Student: How does a nanobody hold a site that mixes positively charged lysines and arginine with aromatic and aliphatic side chains? The target is a bacterial glyoxalase.

Target sequence: MDIWEGIITFLGTKNLDKTDYFYNKILGLPLYKDQGKCKIYEVPDGGKLGFCTHISIVKQGKSPIITLLVEDVDRIYTKLTKVGFHPNPPKKKEQFNIYHFFMEDPNGYTLEIQKFID

Starting nanobody: EVQLVESGGGLVQPGGSLTLSCAASGSSMDFVRTAWYRQAPGKKRELVAEIKYTDSTNYMDSVKGRFTISRDNAKNSVYLQMNSLRAEDTAVYYCAAEDAITFDDDETHWGQGTLVTVSS

Predicted starting complex, target first:
Amino acid sequence: MDIWEGIITFLGTKNLDKTDYFYNKILGLPLYKDQGKCKIYEVPDGGKLGFCTHISIVKQGKSPIITLLVEDVDRIYTKLTKVGFHPNPPKKKEQFNIYHFFMEDPNGYTLEIQKFID
Amino acid sequence: EVQLVESGGGLVQPGGSLTLSCAASGSSMDFVRTAWYRQAPGKKRELVAEIKYTDSTNYMDSVKGRFTISRDNAKNSVYLQMNSLRAEDTAVYYCAAEDAITFDDDETHWGQGTLVTVSS
Repeated sequence: MDIWEGIITFLGTKNLDKTDYFYNKILGLPLYKDQGKCKIYEVPDGGKLGFCTHISIVKQGKSPIITLLVEDVDRIYTKLTKVGFHPNPPKKKEQFNIYHFFMEDPNGYTLEIQKFID
Repeated sequence: EVQLVESGGGLVQPGGSLTLSCAASGSSMDFVRTAWYRQAPGKKRELVAEIKYTDSTNYMDSVKGRFTISRDNAKNSVYLQMNSLRAEDTAVYYCAAEDAITFDDDETHWGQGTLVTVSS
């Protein structure tokens, strides 16, 4: 019997409306709940990602890393370029057998868009 | 429902200035792209200036250095500052926003337009 029903990772934001447009509208993550100060997005296959205005933005080096898995990495890269981001193009990383690129989200968090090749 | 409302048009002499405003309701002004178009009588509608989600901007050649597009999130608005106006800038100016409705699909919302007349 599994007693755990899910997981939510919460991060801080200074601009919830801009963050909502990025994750819900541009990236297409469904809104799971709107709690006023927080919005929570569903990531298919179980995890949830929330952003809250009452939580400080904390980033040191590349931590935290938000990794979103998708089959068509190039399609996401093209969409993000259209909206004005300039990430380095996706590339294969043989060590981990992945195809991916990095960028910063609207809050300055490291965002990785990735597929596993195998 | 997203609605865009333009204001700030009017009659102005050559060399004058106007500020056009485009206010959004039903969404924040963080669209994929917000742009000003214009249409003079008997002419095709043409792109004047645009601002992207990231605040990157582009301008048509004939308005570069004279027009400036900007976003003010606090007022949920996009502006077009028009300086050094010329008779050929006379047109109805439209605000348009490219809104990400679904993952891959965008919808363009249009305002009703505001008339700018530049004449002596």

Tutor: It has to cover the nonpolar surface while accommodating those charges. Every structure and binding outcome we discuss is computed rather than measured. Numbering runs sequentially along each chain, not by an antibody scheme. Each round mutates the best binder so far, the parent sequence.

Student: If we make A100K, do we lose affinity?

Tutor: Yes, predicted affinity falls sharply. Ala100 in CDR3 rests against target Lys25, and its backbone hydrogen-bonds to target Tyr21. With lysine, no reliable pose emerges. A long, positive side chain probably fits poorly beside a target lysine.

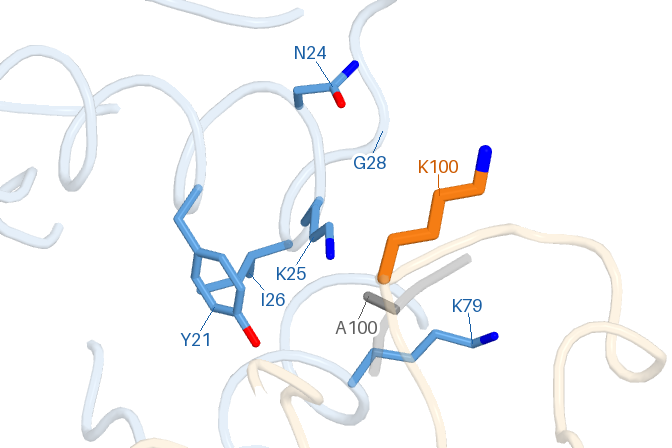
A100K, with the old side chain gray, the new one orange, and target residues including Tyr21, Lys25 and Lys79 blue. Dashes in these pictures mark polar contacts in a single prediction; the text goes by what most predictions agree on, which may be fewer bonds.

Student: True or false: the D106E variant binds less tightly than the parent sequence.

Tutor: False; it is predicted to bind more tightly, and we carry it forward. Either acid at this CDR3 position forms salt bridges with target Lys79 and Lys82, though binder Asp99 now loses its bridge to target Lys25. Glutamate's extra reach may allow better geometry.

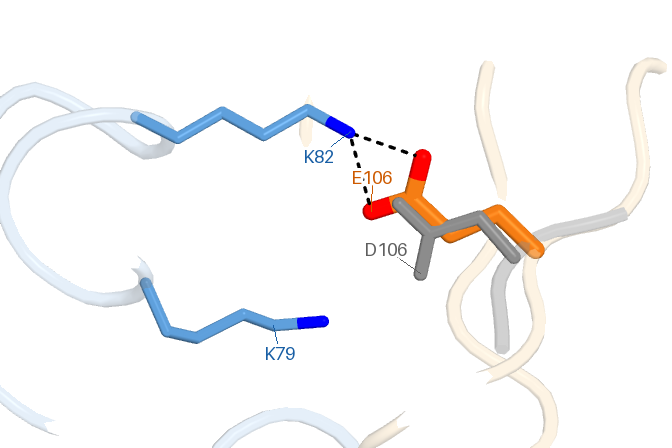
D106E beside target Lys79 and Lys82.

Student: With S56E and T102N together, would the binder lose grip?

Tutor: No, its modelled grip tightens, and both join the parent sequence. In CDR2, Ser56 has no stable contact, whereas Glu56 hydrogen-bonds to target His86. In CDR3, residue 102 only grazes target Lys25 and Lys79, before and after. The new bond may help, but this round cannot separate the mutations.

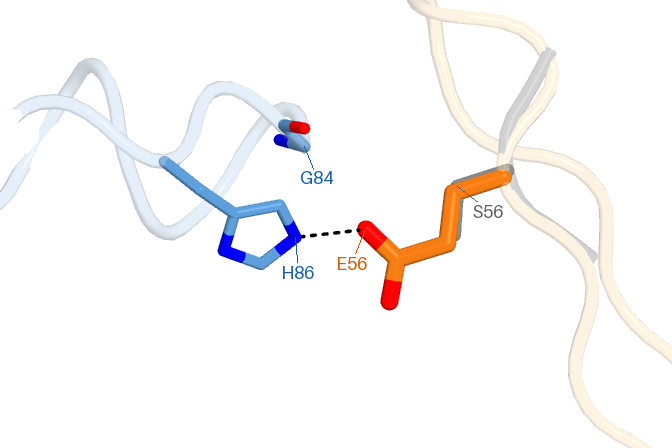
S56E beside target Gly84 and His86.

Student: If we introduce F103Y, should we expect improvement?

Tutor: No, expect a decline. Phe103 in CDR3 lies against target Leu27, Arg75, Ile76 and Lys79. Tyrosine keeps the backbone hydrogen bond to Lys79 but packs only against Arg75. Its hydroxyl may be unwelcome on this patch of hydrocarbon.

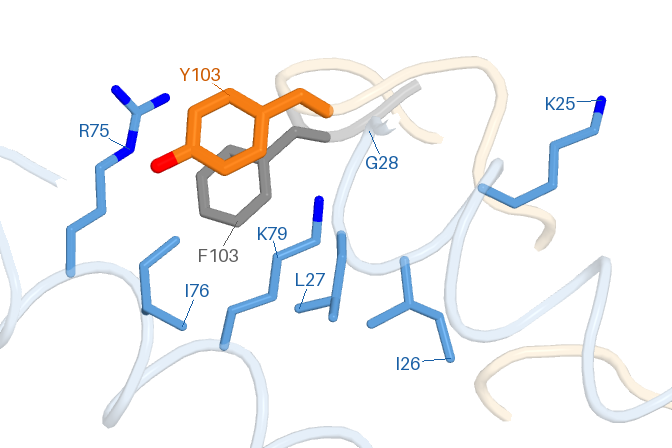
F103Y among target Leu27, Arg75, Ile76 and Lys79.

Student: Does N102L give better affinity than the parent sequence has?

Tutor: No, far poorer predicted affinity. Binder Asn102 merely brushes target Lys25 and Lys79, yet the leucine variant has no dependable pose. Such light contacts do not explain the loss.

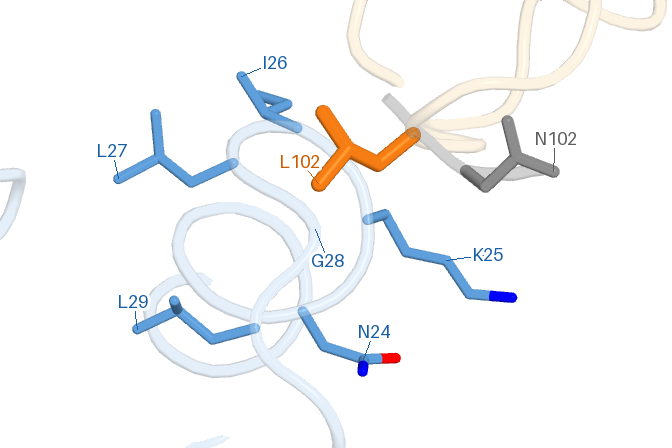
N102L overlaid on the parent pose, near target Asn24 through Leu29.

Student: Is the T54G version a better binder?

Tutor: No, it is predicted to be much poorer. Thr54 in CDR2 hydrogen-bonds to the backbone of target Gly84 and nestles against Gly84 and Phe85. Glycine leaves the docking uncertain, plausibly because it offers that loop neither a hydroxyl nor a methyl.

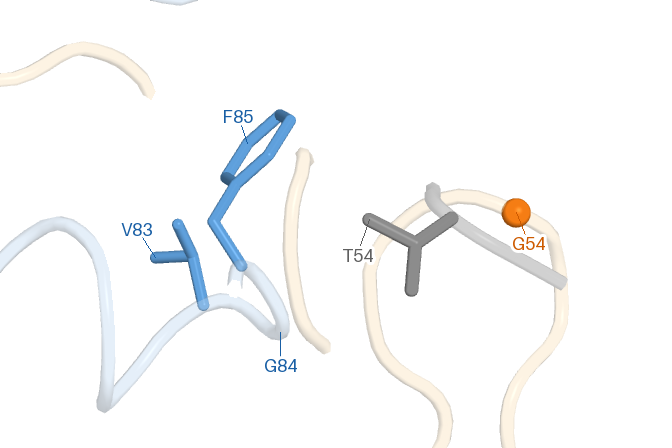
T54G beside target Val83, Gly84 and Phe85.

Student: If we make F31T, do we lose affinity?

Tutor: Yes, computed affinity falls steeply. Phe31 in CDR1 hardly contacts target Tyr21, but with threonine the binder cannot be placed reliably. The contacts do not account for this; perhaps the large ring supports its own loop.

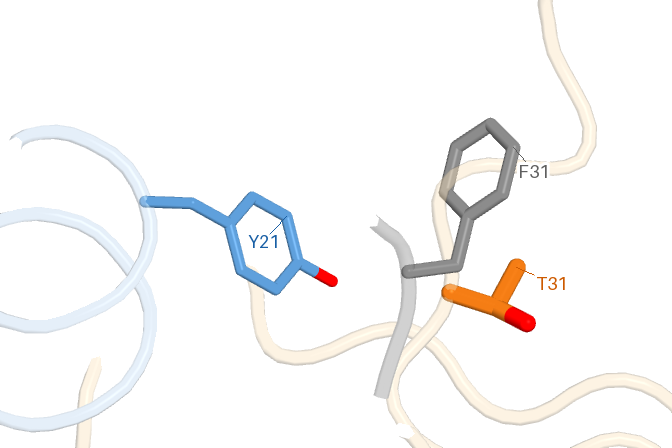
F31T beside target Tyr21.

Student: True or false: F31M binds less tightly than the parent sequence.

Tutor: True, far less tightly in the prediction. Again, a light touch on target Tyr21 gives way to an uncertain pose. Methionine is sizeable and nonpolar, so the ring's flat, rigid shape may matter more than hydrophobicity alone.

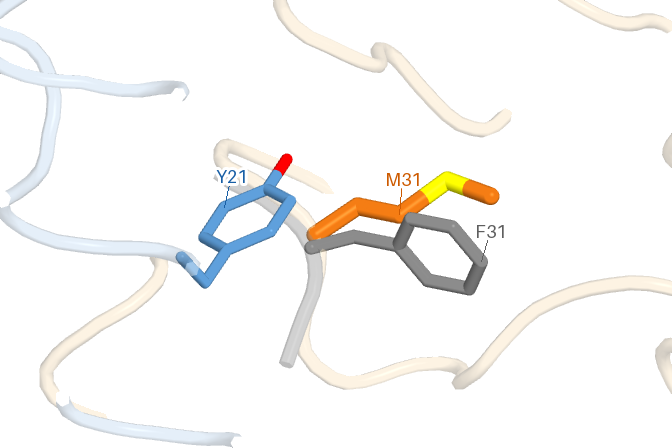
F31M beside target Tyr21.

Student: Would an A100S variant lose grip?

Tutor: Yes, its predicted grip loosens greatly. Serine keeps the backbone bond to target Tyr21 and adds hydrogen bonds to target Lys79 and the Lys25 backbone. Binder Val32 and Asp99 also gain contacts. However, residue 100 stops packing against Tyr21, binder Asp30 loses its packing and salt bridge with target Lys18, and binder Tyr53 loses target Pro106. Accommodating the hydroxyl may shift the whole binder unfavorably, despite the added bonds.

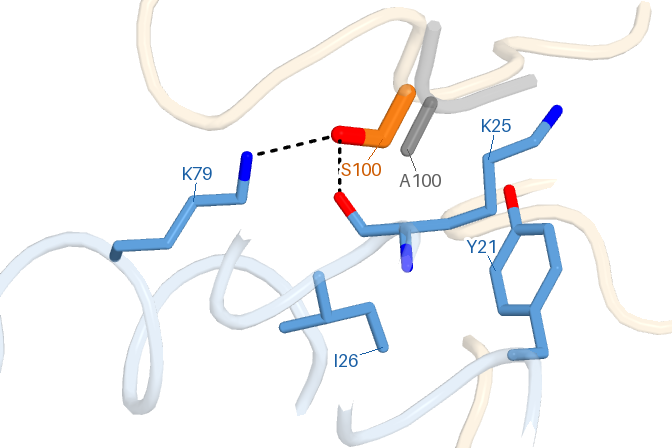
A100S among target Tyr21, Lys25, Ile26 and Lys79.

Student: Should we expect Y53L with E56Q to improve the binder?

Tutor: No, expect a large decline. Tyr53 in CDR2 contacts target Lys18, Tyr21, Phe22, Ile26, Phe85 and Pro106, with hydrogen bonds to Lys18 and Val83, while binder Glu56 bonds to target His86. The variant has no trustworthy pose. Leucine probably cannot fill the ring's place, but neither mutation is tested alone.

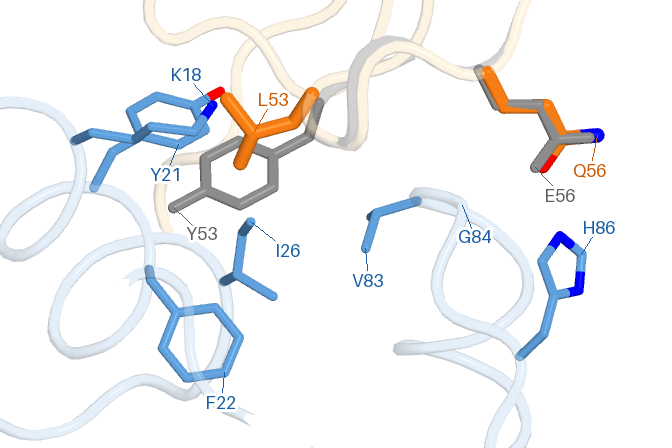
Y53L and E56Q overlaid on the parent pose, near target Lys18, Tyr21, Phe22 and His86.

Student: Do E56S and D99E together give better affinity?

Tutor: No, poorer predicted affinity. Ser56 gives up the bond to target His86. In CDR3, Asp99 hydrogen-bonds to target Tyr21, which Glu99 only skims. Binder Val32 gains packing against that tyrosine, apparently too little to compensate. Either mutation could be responsible.

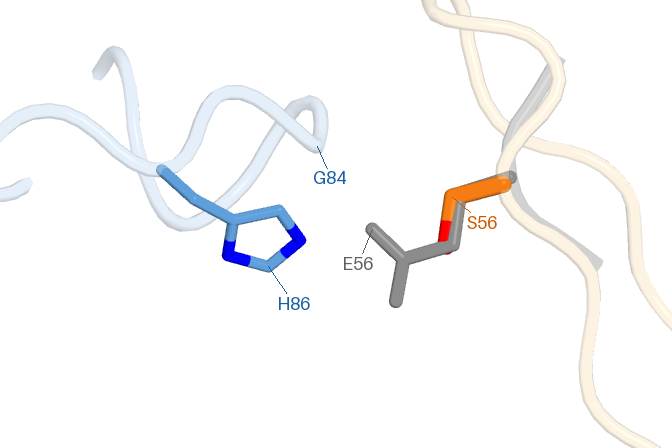
E56S beside target Gly84 and His86.

Student: Is the version with S28R and T54Q a better binder?

Tutor: No, it is computed to be far poorer. Ser28 in CDR1 scarcely reaches target Asp17, binder Thr54 holds target Gly84 and Phe85, and replacing both leaves no convincing pose. Glutamine may be too long for that loop, though arginine could also contribute.

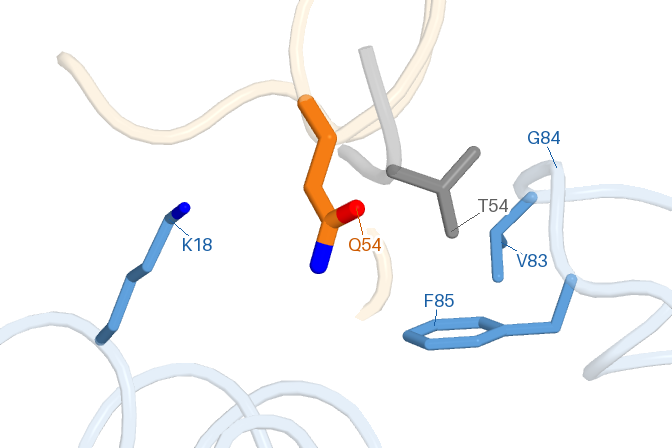
T54Q near target Lys18, Val83, Gly84 and Phe85.

Student: If we make T54N, do we lose affinity?

Tutor: Yes, predicted affinity drops heavily. Asparagine can hydrogen-bond, yet no reliable arrangement replaces threonine's contacts with target Gly84 and Phe85. Taken with glycine and glutamine, this suggests that threonine's compact, branched shape matters as well as its polarity.

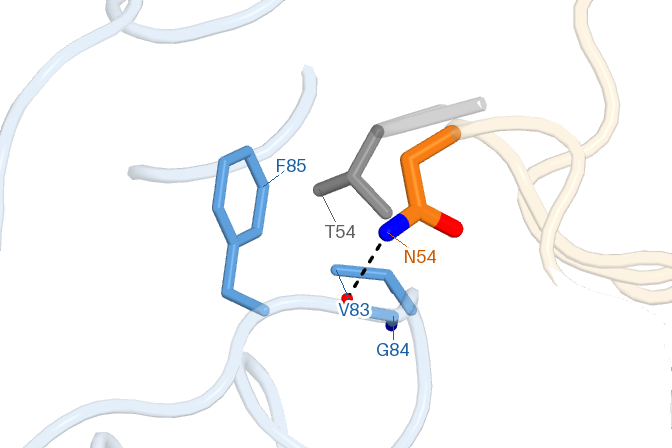
T54N beside target Val83, Gly84 and Phe85.

Student: True or false: A100G binds less tightly than the parent sequence.

Tutor: True, by a wide predicted margin. Alanine packs against target Tyr21 and Lys25; without its methyl, the pose is uncertain. Since lysine and serine also fare badly, the position seems to need a small, nonpolar side chain.

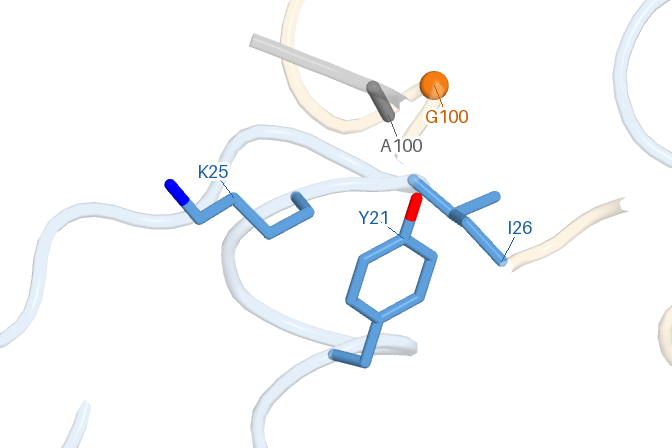
A100G overlaid on the parent pose, near target Tyr21, Lys25 and Ile26.

Student: Would a D99G variant lose grip?

Tutor: Yes, its modelled grip loosens severely. Glycine removes the side chain that hydrogen-bonds to target Tyr21, and no clear pose remains. That could reflect the missing bond or a floppier CDR3.

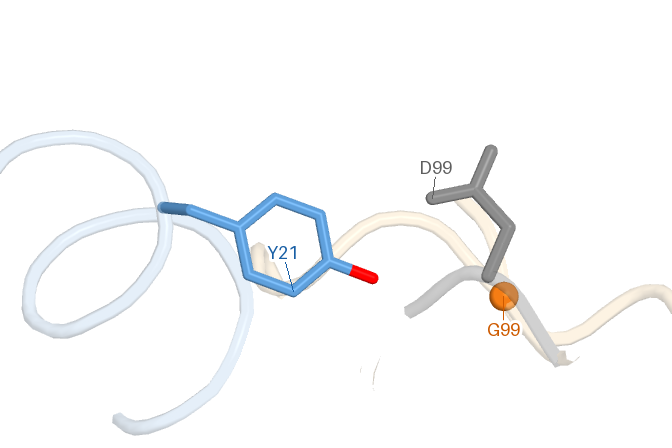
D99G overlaid on the parent pose, near target Tyr21.

Student: If we introduce D99I, should we expect improvement?

Tutor: Yes, improvement is expected, and we keep it. Ile99 only grazes target Tyr21, so aspartate's hydrogen bond appears dispensable. Meanwhile, binder Phe31 settles against target Asp17, Lys18 and Tyr21, while binder Asp30 loses its contacts with the latter two, including the salt bridge. Branched isoleucine may steady CDR3 in a way that flexible glycine or glutamate cannot, indirectly reseating CDR1.

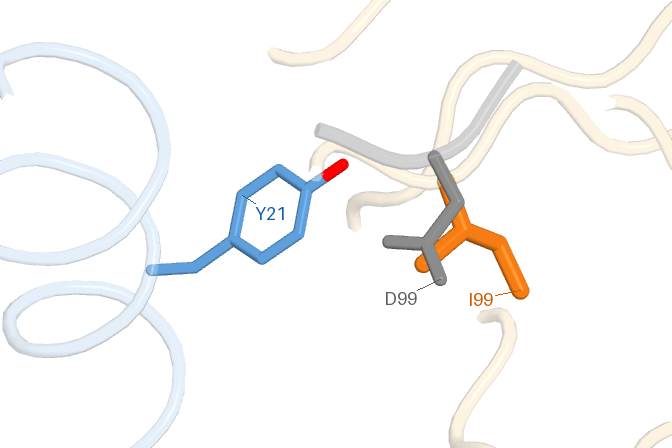
D99I beside target Tyr21.

Student: Which design is best overall?

Tutor: The one carrying S56E, D99I, T102N and D106E. It is predicted to bind far better than the start, and its interface is modelled with confidence.

Its sequence: EVQLVESGGGLVQPGGSLTLSCAASGSSMDFVRTAWYRQAPGKKRELVAEIKYTDETNYMDSVKGRFTISRDNAKNSVYLQMNSLRAEDTAVYYCAAEIAINFDDEETHWGQGTLVTVSS

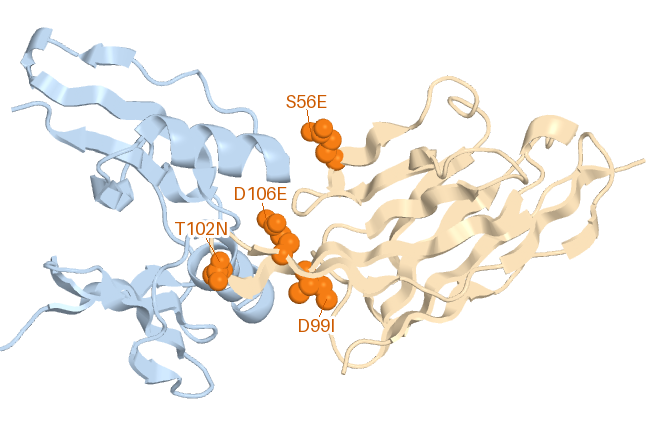
The whole final complex, with the target pale blue, the binder pale orange, and side chains that differ from the start as orange spheres.

Student: What does this target want from a binder?

Tutor: The predictions favor aromatic rings on its nonpolar surfaces: binder Tyr53 among target Tyr21, Phe22, Ile26 and Phe85, binder Phe103 against target Leu27 and Ile76, and binder Phe31 by target Lys18 and Tyr21. They also favor two compact binder residues, Thr54 against the target's Gly84 loop and Ala100 against target Tyr21 and Lys25.

Around these, they favor acids: binder Asp104 for target Arg75, binder Glu106 for target Lys79 and, less certainly, binder Glu56 for target His86. Isoleucine is preferred at binder position 99, despite little direct contact.

In the binder, they argue against glycine at 54, 99 or 100, amides at 54, lysine or serine at 100, leucine at 102, a hydroxyl on ring 103, and losing ring 31. An extra hydrogen bond looks worthwhile only if the surrounding fit survives.